# Substitutions in a minibinder against uroporphyrin-III C-methyltransferase

Target sequence: MLKIKRVYEDSSEDDGVRVLVDRVWPRGVSKKSAHIDWWAKDAAPSTELRKWFGHEPERYPEFKRRYKAELKGNEALLRLETLIKEGDVTLVYGAKDEAHNQATVLKEVLSA

Starting binder, 83 residues: MSKEERLEAFQRAYQRMLDAMEEKGAPESSIELFKSYYEAALNSSGEELDKIAMKFQDFLFSLPDEYADGVENLQEALYYYSQ

The predicted pose of the binder on its target:
């Protein structure tokens, strides 16, 4: 089972392997309280793409297209695919916009 | 990674970030605060280190985008050092 969850939501034993998909560490989060099993920094969008996107919802369709291109041949993505075959995985992210972020793109790619 | 390898990675990431801040002319107060977080992290452990690490991560998060590469690398090194 693959799901996504904001890092500020409570963790649950049902989350399985918790994978942080932000390139930078989220604000106000201690490592101990976040229960992150793997910080998959390399699966996150490039710094350039993240800065261009700027969390603007109108840019999400183009962000998704460019991010999917970045994910071709991405080794962290391959590791995520393996983890999902082995059990439950939760992609964890910091963004306020729960509908337009890198985790929503990753869930779409990994669910295809 | 061994504890020694995590410390060495943290020290290298710290020095690279310090060099970048000095090269790009970061405010002296920002450099002094950066150094103080680093020293605090080195001199703490356990639950104390976890709290310091969170504050240090927040400080790094707040830095201008011109430091993005250094911030990303140091945040990662700090994460593994503080395990």
């Amino acid at each position: 089972m693959l799901k996504i969850k904001r890092v500020y939501e409570d963790s649950s034993e049902d989350d399985g392997v918790r994978v942080l998909v932000d390139r930078v560490w989220p604000r106000g989060v201690s490592k101990k309280s976040a229960h992150i099993d793997w910080w998959a920094k390399d699966a996150a969008p490039s710094t350039e793409l993240r800065k261009w996107f700027g969390h603007e919802p109108e840019r999400y369709p183009e962000f998704k297209r460019r991010y999917k291109a970045e994910l071709k041949g991405n080794e962290a993505l391959l590791r995520l695919e393996t983890l999902i075959k082995e059990g439950d995985v939760t992609l964890v992210y910091g963004a306020k916009d729960e509908a337009h972020n890198q985790a929503t793109v990753l869930k779409e790619v990994l669910s295809a | 990674m061994s504890k020694e390898e995590r410390l060495e990675a943290f020290q290298r990431a710290y020095q690279r970030m310090l060099d970048a801040m000095e090269e790009k002319g970061a405010p002296e107060s920002s450099i002094e605060l950066f150094k103080s977080y680093y020293e605090a992290a080195l001199n703490s452990s356990g639950e104390e280190l976890d709290k310091i690490a969170m504050k240090f991560q927040d400080f790094l998060f707040s830095l201008p985008d011109e430091y993005a590469d250094g911030v990303e690398n140091l945040q990662e090194a700090l994460y593994y050092y503080s395990q």

The target site centres on a loop running from Arg23 to Ser30, with Trp39 and the helical residues Lys31, Lys32, Lys41, Thr47 and Lys51 nearby. The binder's third helix lies along this loop, while its fourth reaches the loop, Lys31, Trp39, Lys41 and Thr47. Both helices touch the target's Trp25.

All structures and binding changes here are computed predictions, not experimental observations. Each round is compared with the baseline, the best design up to that point.

## Tyr80 to Leu

What does a smaller, nonaromatic side chain do here in helix 4?

Computed binding stays about level, and the baseline keeps Tyr80. The tyrosine only grazes the target's Trp39 and leucine finds no lasting partner, so there seems little to lose.

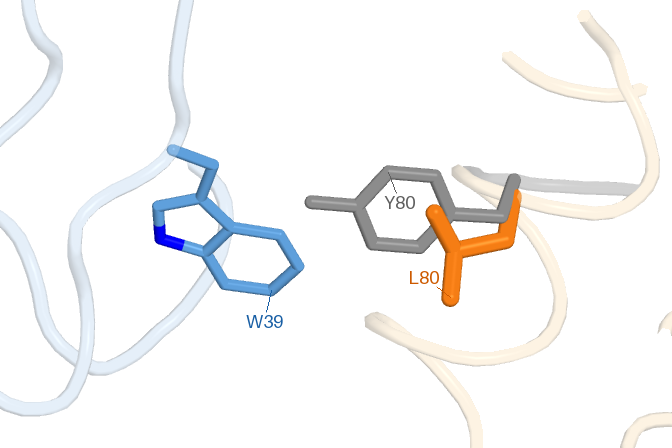
Tyr80 to Leu beside Trp39, with the old side chain gray, the new one orange and the target residue blue. These views use one predicted model apiece and draw its polar contacts as dashes; the text counts only contacts that most of the models share.

## Gln57 to Asn

What happens when this helix 3 amide is shortened by one carbon?

The design is predicted to bind far better and becomes the baseline. Both residues rest against the target's Trp25, while the binder's Asp50 gains a hydrogen bond to target Ser30. The shorter side chain may let the helix sit more snugly along the loop.

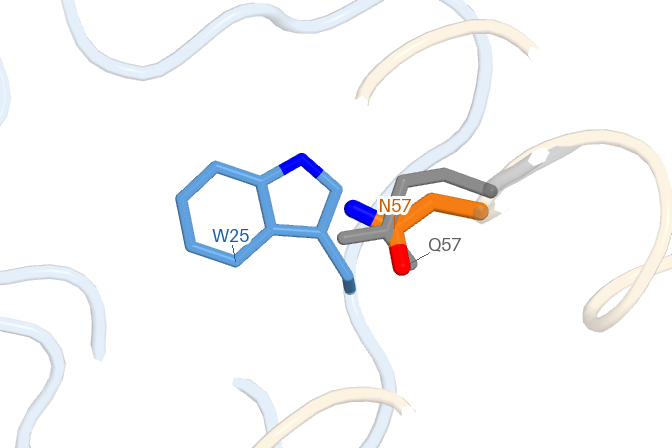
Gln57 to Asn beside the target's Trp25.

## Asp69 to Glu, Glu72 to Gln and Gln83 to Asp

How does the design respond to rearranged acids in helix 4 and the tail?

Computed binding goes up, and all three substitutions are carried forward. Asp83 forms a salt bridge with the target's Lys31, replacing a hydrogen bond. Gln72 still meets target Arg23, Val24 and Thr47, but gives up Lys41 and a salt bridge to Arg50. Position 69 loses its faint contact with Thr47. The binder's Asp50 and Tyr79 also gain hydrogen bonds with Lys31, which may help, though no single substitution can be credited.

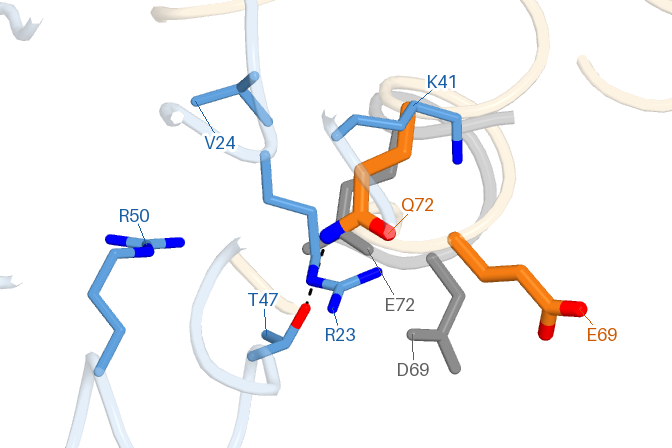
Glu72 to Gln and Asp69 to Glu, with target Arg23, Val24, Lys41, Thr47 and Arg50.

## Ala68 to Arg, Val71 to Ala and Asp83 to Gly

What if helix 4 gains an arginine and an alanine while the tail ends in glycine?

Together these are predicted to weaken binding greatly, and none is kept. Gly83 cannot form the salt bridge to target Lys31. Positions 68 and 71 have little or no target contact before or after, yet the binder's Asp65 loses target Lys51, and its Gln72 loses Arg23 and the hydrogen bond to Thr47. This suggests a shift in helix 4 whose cause is not isolated.

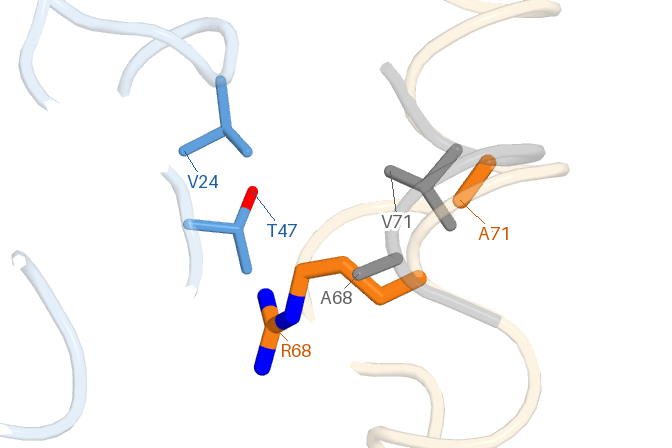
Ala68 to Arg and Val71 to Ala, with target Val24 and Thr47.

## Tyr79 to Asp

How does a small acid fare in place of this helix 4 ring?

Computed binding falls steeply, so Tyr79 stays. The tyrosine lies against the target's Trp25, Lys31 and Trp39, whereas the variant cannot be placed reliably on the target. A short, charged group is probably a poor partner for tryptophan rings.

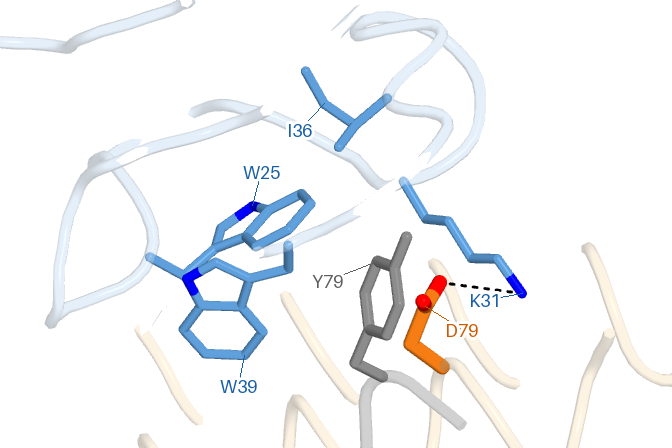
Tyr79 to Asp, with target Trp25, Lys31, Ile36 and Trp39.

## Ser82 to Asn

What does an amide do at this spot in the binder's tail?

It is predicted to strengthen binding and joins the baseline. Serine hardly reaches the target's Lys31, while Asn82 settles against it and hydrogen-bonds to it through its own backbone. The binder's Asp83 loses its salt bridge to that lysine, apparently an affordable trade.

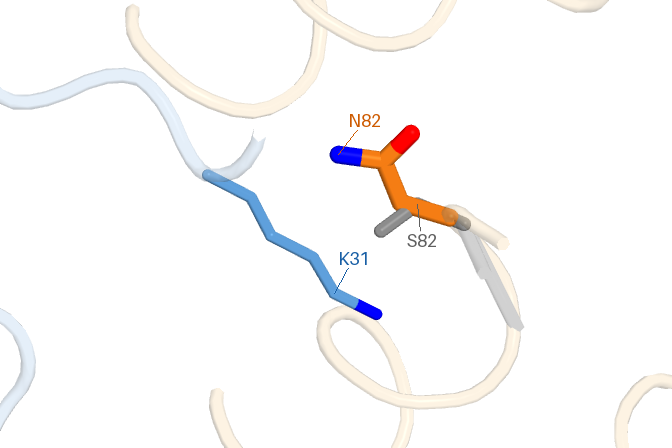
Ser82 to Asn beside the target's Lys31.

## Gln72 to Glu

What follows from returning the charge to this helix 4 position?

Predicted binding is essentially unchanged, and Gln72 remains. Glutamate keeps the contacts with target Arg23, Val24 and Thr47, adding a salt bridge to Arg50 and a hydrogen bond from its backbone to Lys41. The binder's Gln75 loses touch with target Trp39. The cost of drawing a charge out of water may offset the gains.

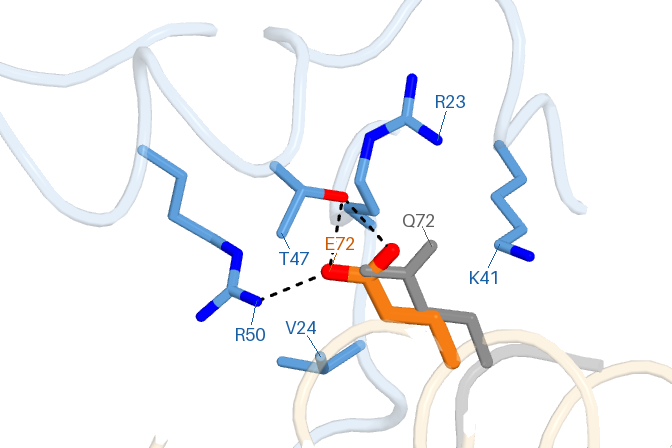
Gln72 to Glu, with target Arg23, Val24, Lys41, Thr47 and Arg50.

## Met54 to Ile, Gln72 to Phe and Glu76 to Tyr

How do a branched residue in helix 3 and two rings in helix 4 work out?

The variant is predicted to bind far worse and is set aside. Ile54 covers the target's Gly28 to Ser30, as methionine does. Phe72 trades target Val24 and the Thr47 hydrogen bond for contact with Lys41, and Tyr76 meets Trp39 and Lys41 but forfeits the salt bridge. Lost polar pairing or added bulk could be responsible, and the three effects cannot be separated.

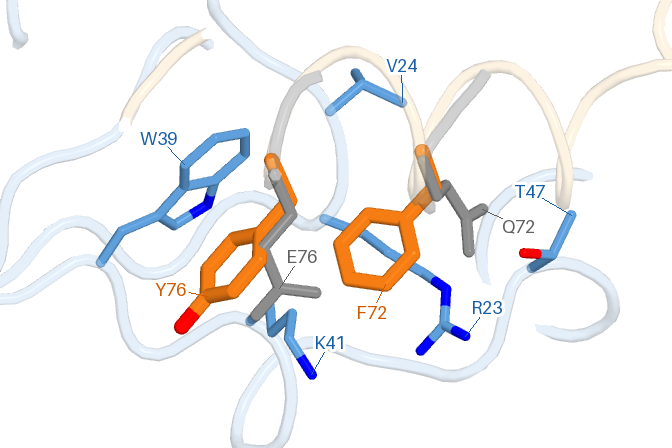
Gln72 to Phe and Glu76 to Tyr, with target Arg23, Val24, Trp39, Lys41 and Thr47.

## Tyr79 to His

What does a different ring do at this helix 4 position?

Computed binding goes down, and tyrosine is retained. Histidine touches the same target residues, Trp25, Lys31 and Trp39, so the contacts alone do not explain the drop. Taken with the aspartate result, it suggests a preference for a larger, less polar ring.

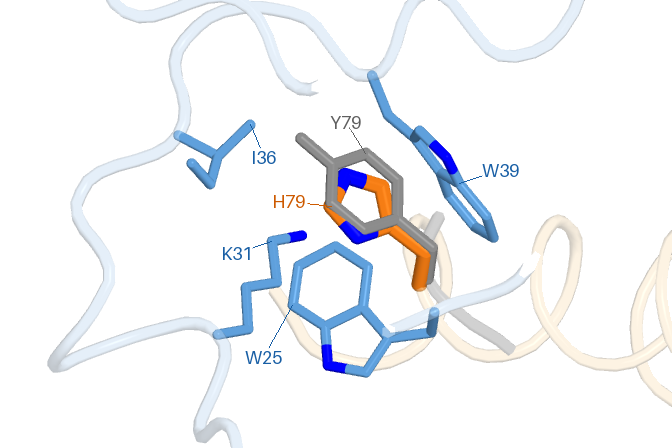
Tyr79 to His, with target Trp25, Lys31, Ile36 and Trp39.

## Glu76 to Met

What if this helix 4 acid becomes a flexible, nonpolar chain?

The design is predicted to bind about equally well, and the baseline keeps Glu76. Methionine loses the salt bridge to the target's Lys41 but still lies alongside it and also reaches Trp39. Nonpolar contact may make up for the charge pair.

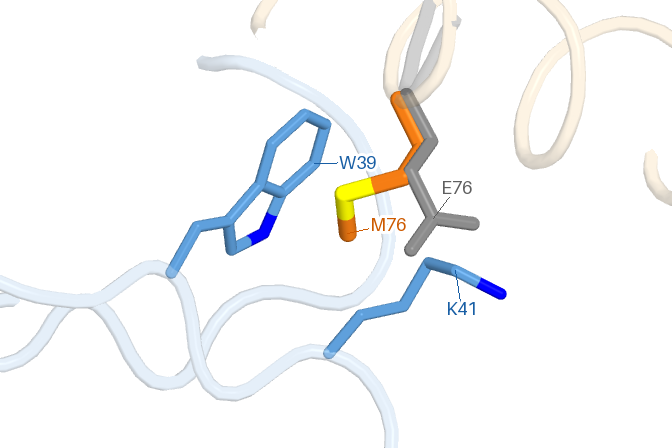
Glu76 to Met, with target Trp39 and Lys41.

## Phe61 to Gly

What comes of removing this helix 3 side chain altogether?

Computed binding holds roughly steady, and Phe61 stays. The ring's contacts with target Val24 and Arg27 vanish, as does the contact between binder Gln72 and Val24. Despite sitting in the interface, the ring appears to contribute little overall.

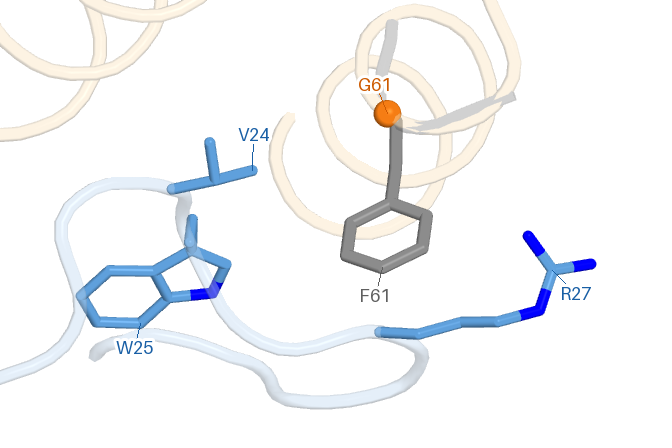
Phe61 to Gly, with target Val24, Trp25 and Arg27.

## Asp50 to His

How does histidine compare with aspartate here in helix 3?

It is predicted to weaken binding sharply and is dropped. Aspartate hydrogen-bonds to the target's Ser30 and to the backbone of Lys31 and Lys32, while histidine merely leans on Lys32. A compact carboxylate can accept several hydrogen bonds at once, which the ring probably cannot reproduce.

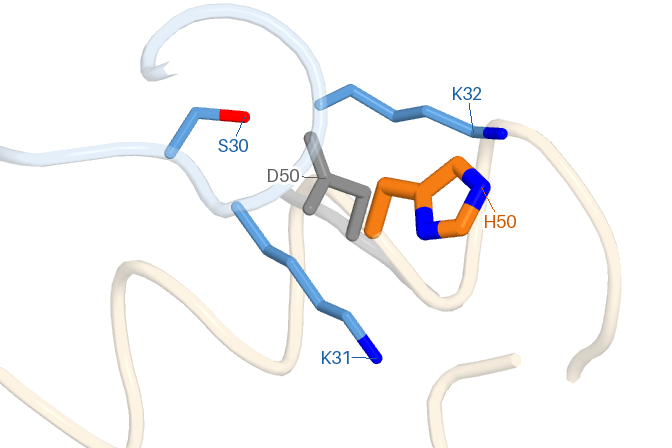
Asp50 to His, with target Ser30, Lys31 and Lys32.

## Asp50 to Lys

What does reversing the charge at the same position do?

Computed binding goes far down, leaving Asp50 in place. No dependable bound arrangement emerges for the variant. Lysine's side chain cannot accept the hydrogen bonds, and it would presumably be repelled by the target's Lys31 and Lys32.

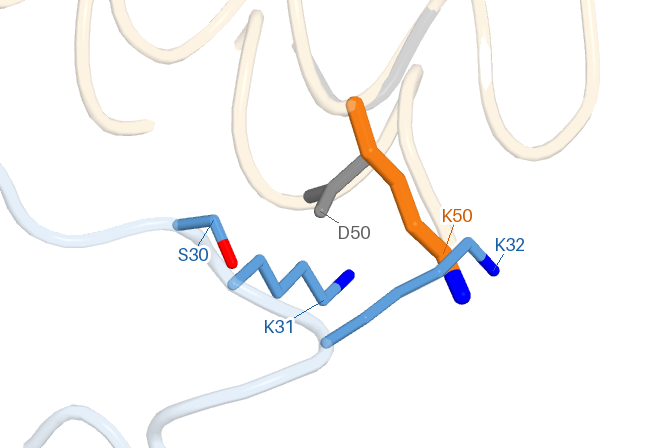
Asp50 to Lys, overlaid on the earlier design's pose, with target Ser30, Lys31 and Lys32.

## Asp58 to Gln

What happens when this helix 3 acid becomes a longer, neutral amide?

The variant is predicted to bind much worse, so Asp58 is kept. Aspartate sits against the target's Arg27 and hydrogen-bonds to the backbone of Gly28, which glutamine only brushes. Other contacts come and go, but losing this hold on the loop is a likely cause.

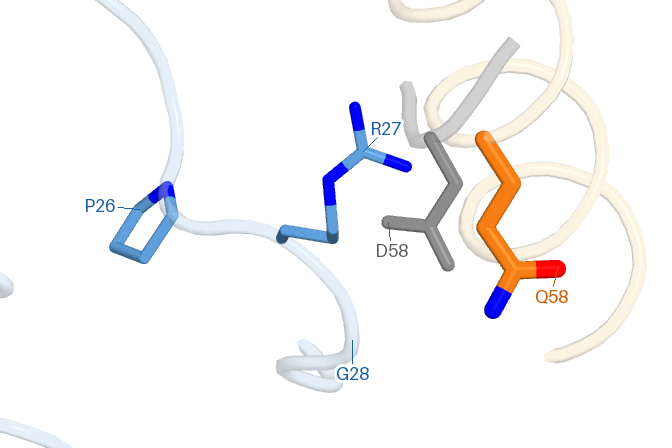
Asp58 to Gln, with target Pro26, Arg27 and Gly28.

## Phe61 to Tyr

What does adding a hydroxyl to this helix 3 ring change?

Predicted binding is much the same, and the baseline stands. Either ring rests on the target's Val24 and Arg27. Together with the glycine result, this points to a tolerant position.

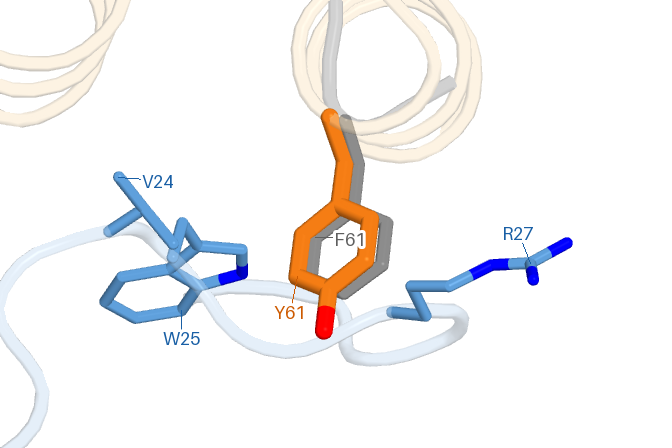
Phe61 to Tyr, with target Val24, Trp25 and Arg27.

## Asn57 to Val

How does a branched, nonpolar residue fare here in helix 3?

Computed binding drops a long way, and Asn57 remains. Valine still touches the target's Trp25, but its neighbours rearrange. The binder's Asp58 swaps its hydrogen bond to target Gly28 for a salt bridge with Arg27, while binder Phe61 gains contact with Trp25 and Gln75 loses it. Branching near the backbone may disturb how the loop sits.

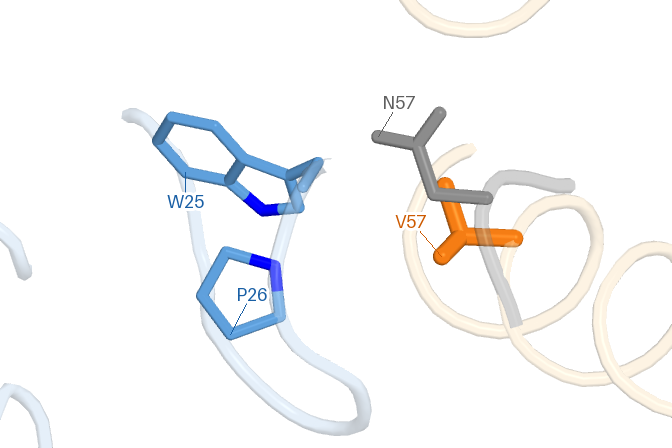
Asn57 to Val, with target Trp25 and Pro26.

## Asn82 to Asp

What if this tail amide becomes an acid of similar shape?

The substitution is predicted to weaken binding and is not adopted. Both residues lie against the target's Lys31 and hydrogen-bond to it through their backbone, with no salt bridge appearing. The contacts leave the loss unexplained.

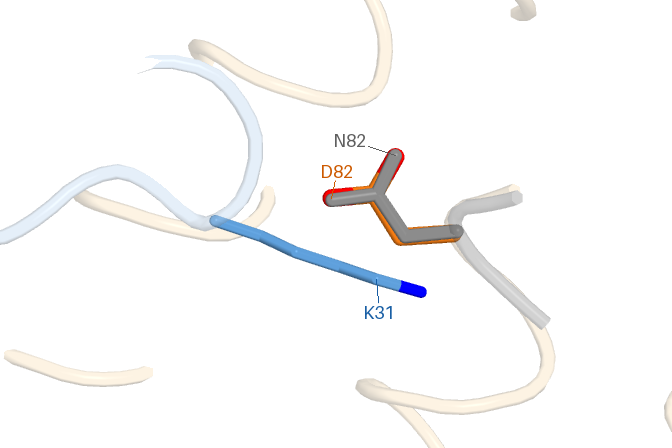
Asn82 to Asp beside the target's Lys31.

## Gly46 to Leu, Met54 to Trp and Tyr79 to Thr

What results from more bulk in a loop and helix 3, with less in helix 4?

The design is predicted to bind far worse, and the baseline is unchanged. Its position on the target is too uncertain to assign contacts. Gly46 only skims target Lys32 beforehand. Trp54 might crowd the target's Gly28 to Ser30, and Thr79 lacks the ring that meets Trp25 and Trp39, but the blame cannot be divided.

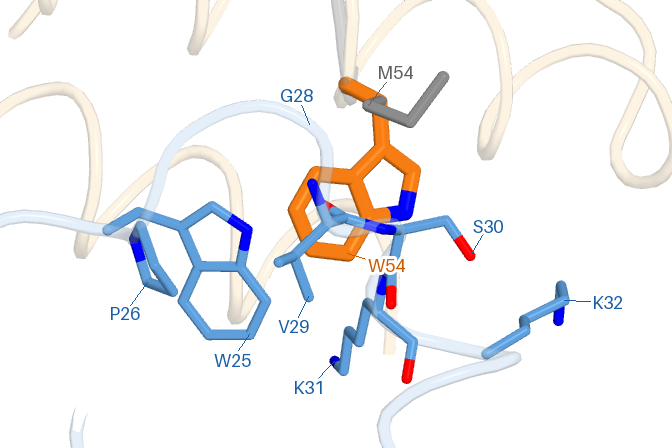
Met54 to Trp, overlaid on the earlier design's pose, with target residues including Gly28, Val29 and Ser30.

## The best design and what the target favors

The best design of the series carries Gln57 to Asn, Asp69 to Glu, Glu72 to Gln, Ser82 to Asn and Gln83 to Asp. It is predicted to bind far better than the start, with a confidently modelled interface.

Its sequence: MSKEERLEAFQRAYQRMLDAMEEKGAPESSIELFKSYYEAALNSSGEELDKIAMKFNDFLFSLPDEYAEGVQNLQEALYYYND

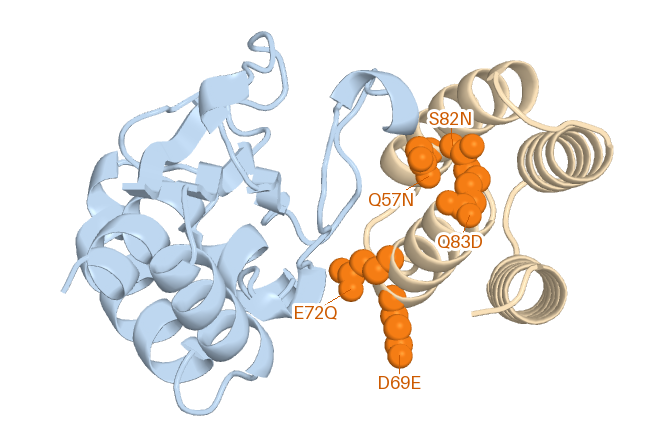
The whole final complex, with the target pale blue, the binder pale orange and side chains that differ from the start as orange spheres.

The predictions favor short polar side chains along the binder's helix 3. Asp50 bonds with the target's Ser30 to Lys32, Asp58 holds the backbone of Gly28, and Asn57 suits Trp25 far better than glutamine or valine does. Further along the binder, they favor a large aromatic ring, Tyr79, against the target's Trp25, Lys31 and Trp39, and a neutral amide, Asn82, beside Lys31.

There is more freedom elsewhere in the binder. Computed binding is similar with glycine or tyrosine at 61, glutamate at 72, methionine at 76 or leucine at 80, each tried singly. Met54 covers the target loop but is never varied alone, so its requirements remain open.

The predictions argue against replacing the aspartates at 50 and 58, shrinking the ring at 79 or putting valine at 57. They also caution against adding acids simply because the site is rich in lysine and arginine: a negative charge brings no predicted gain at 72 and a loss at 79 and 82.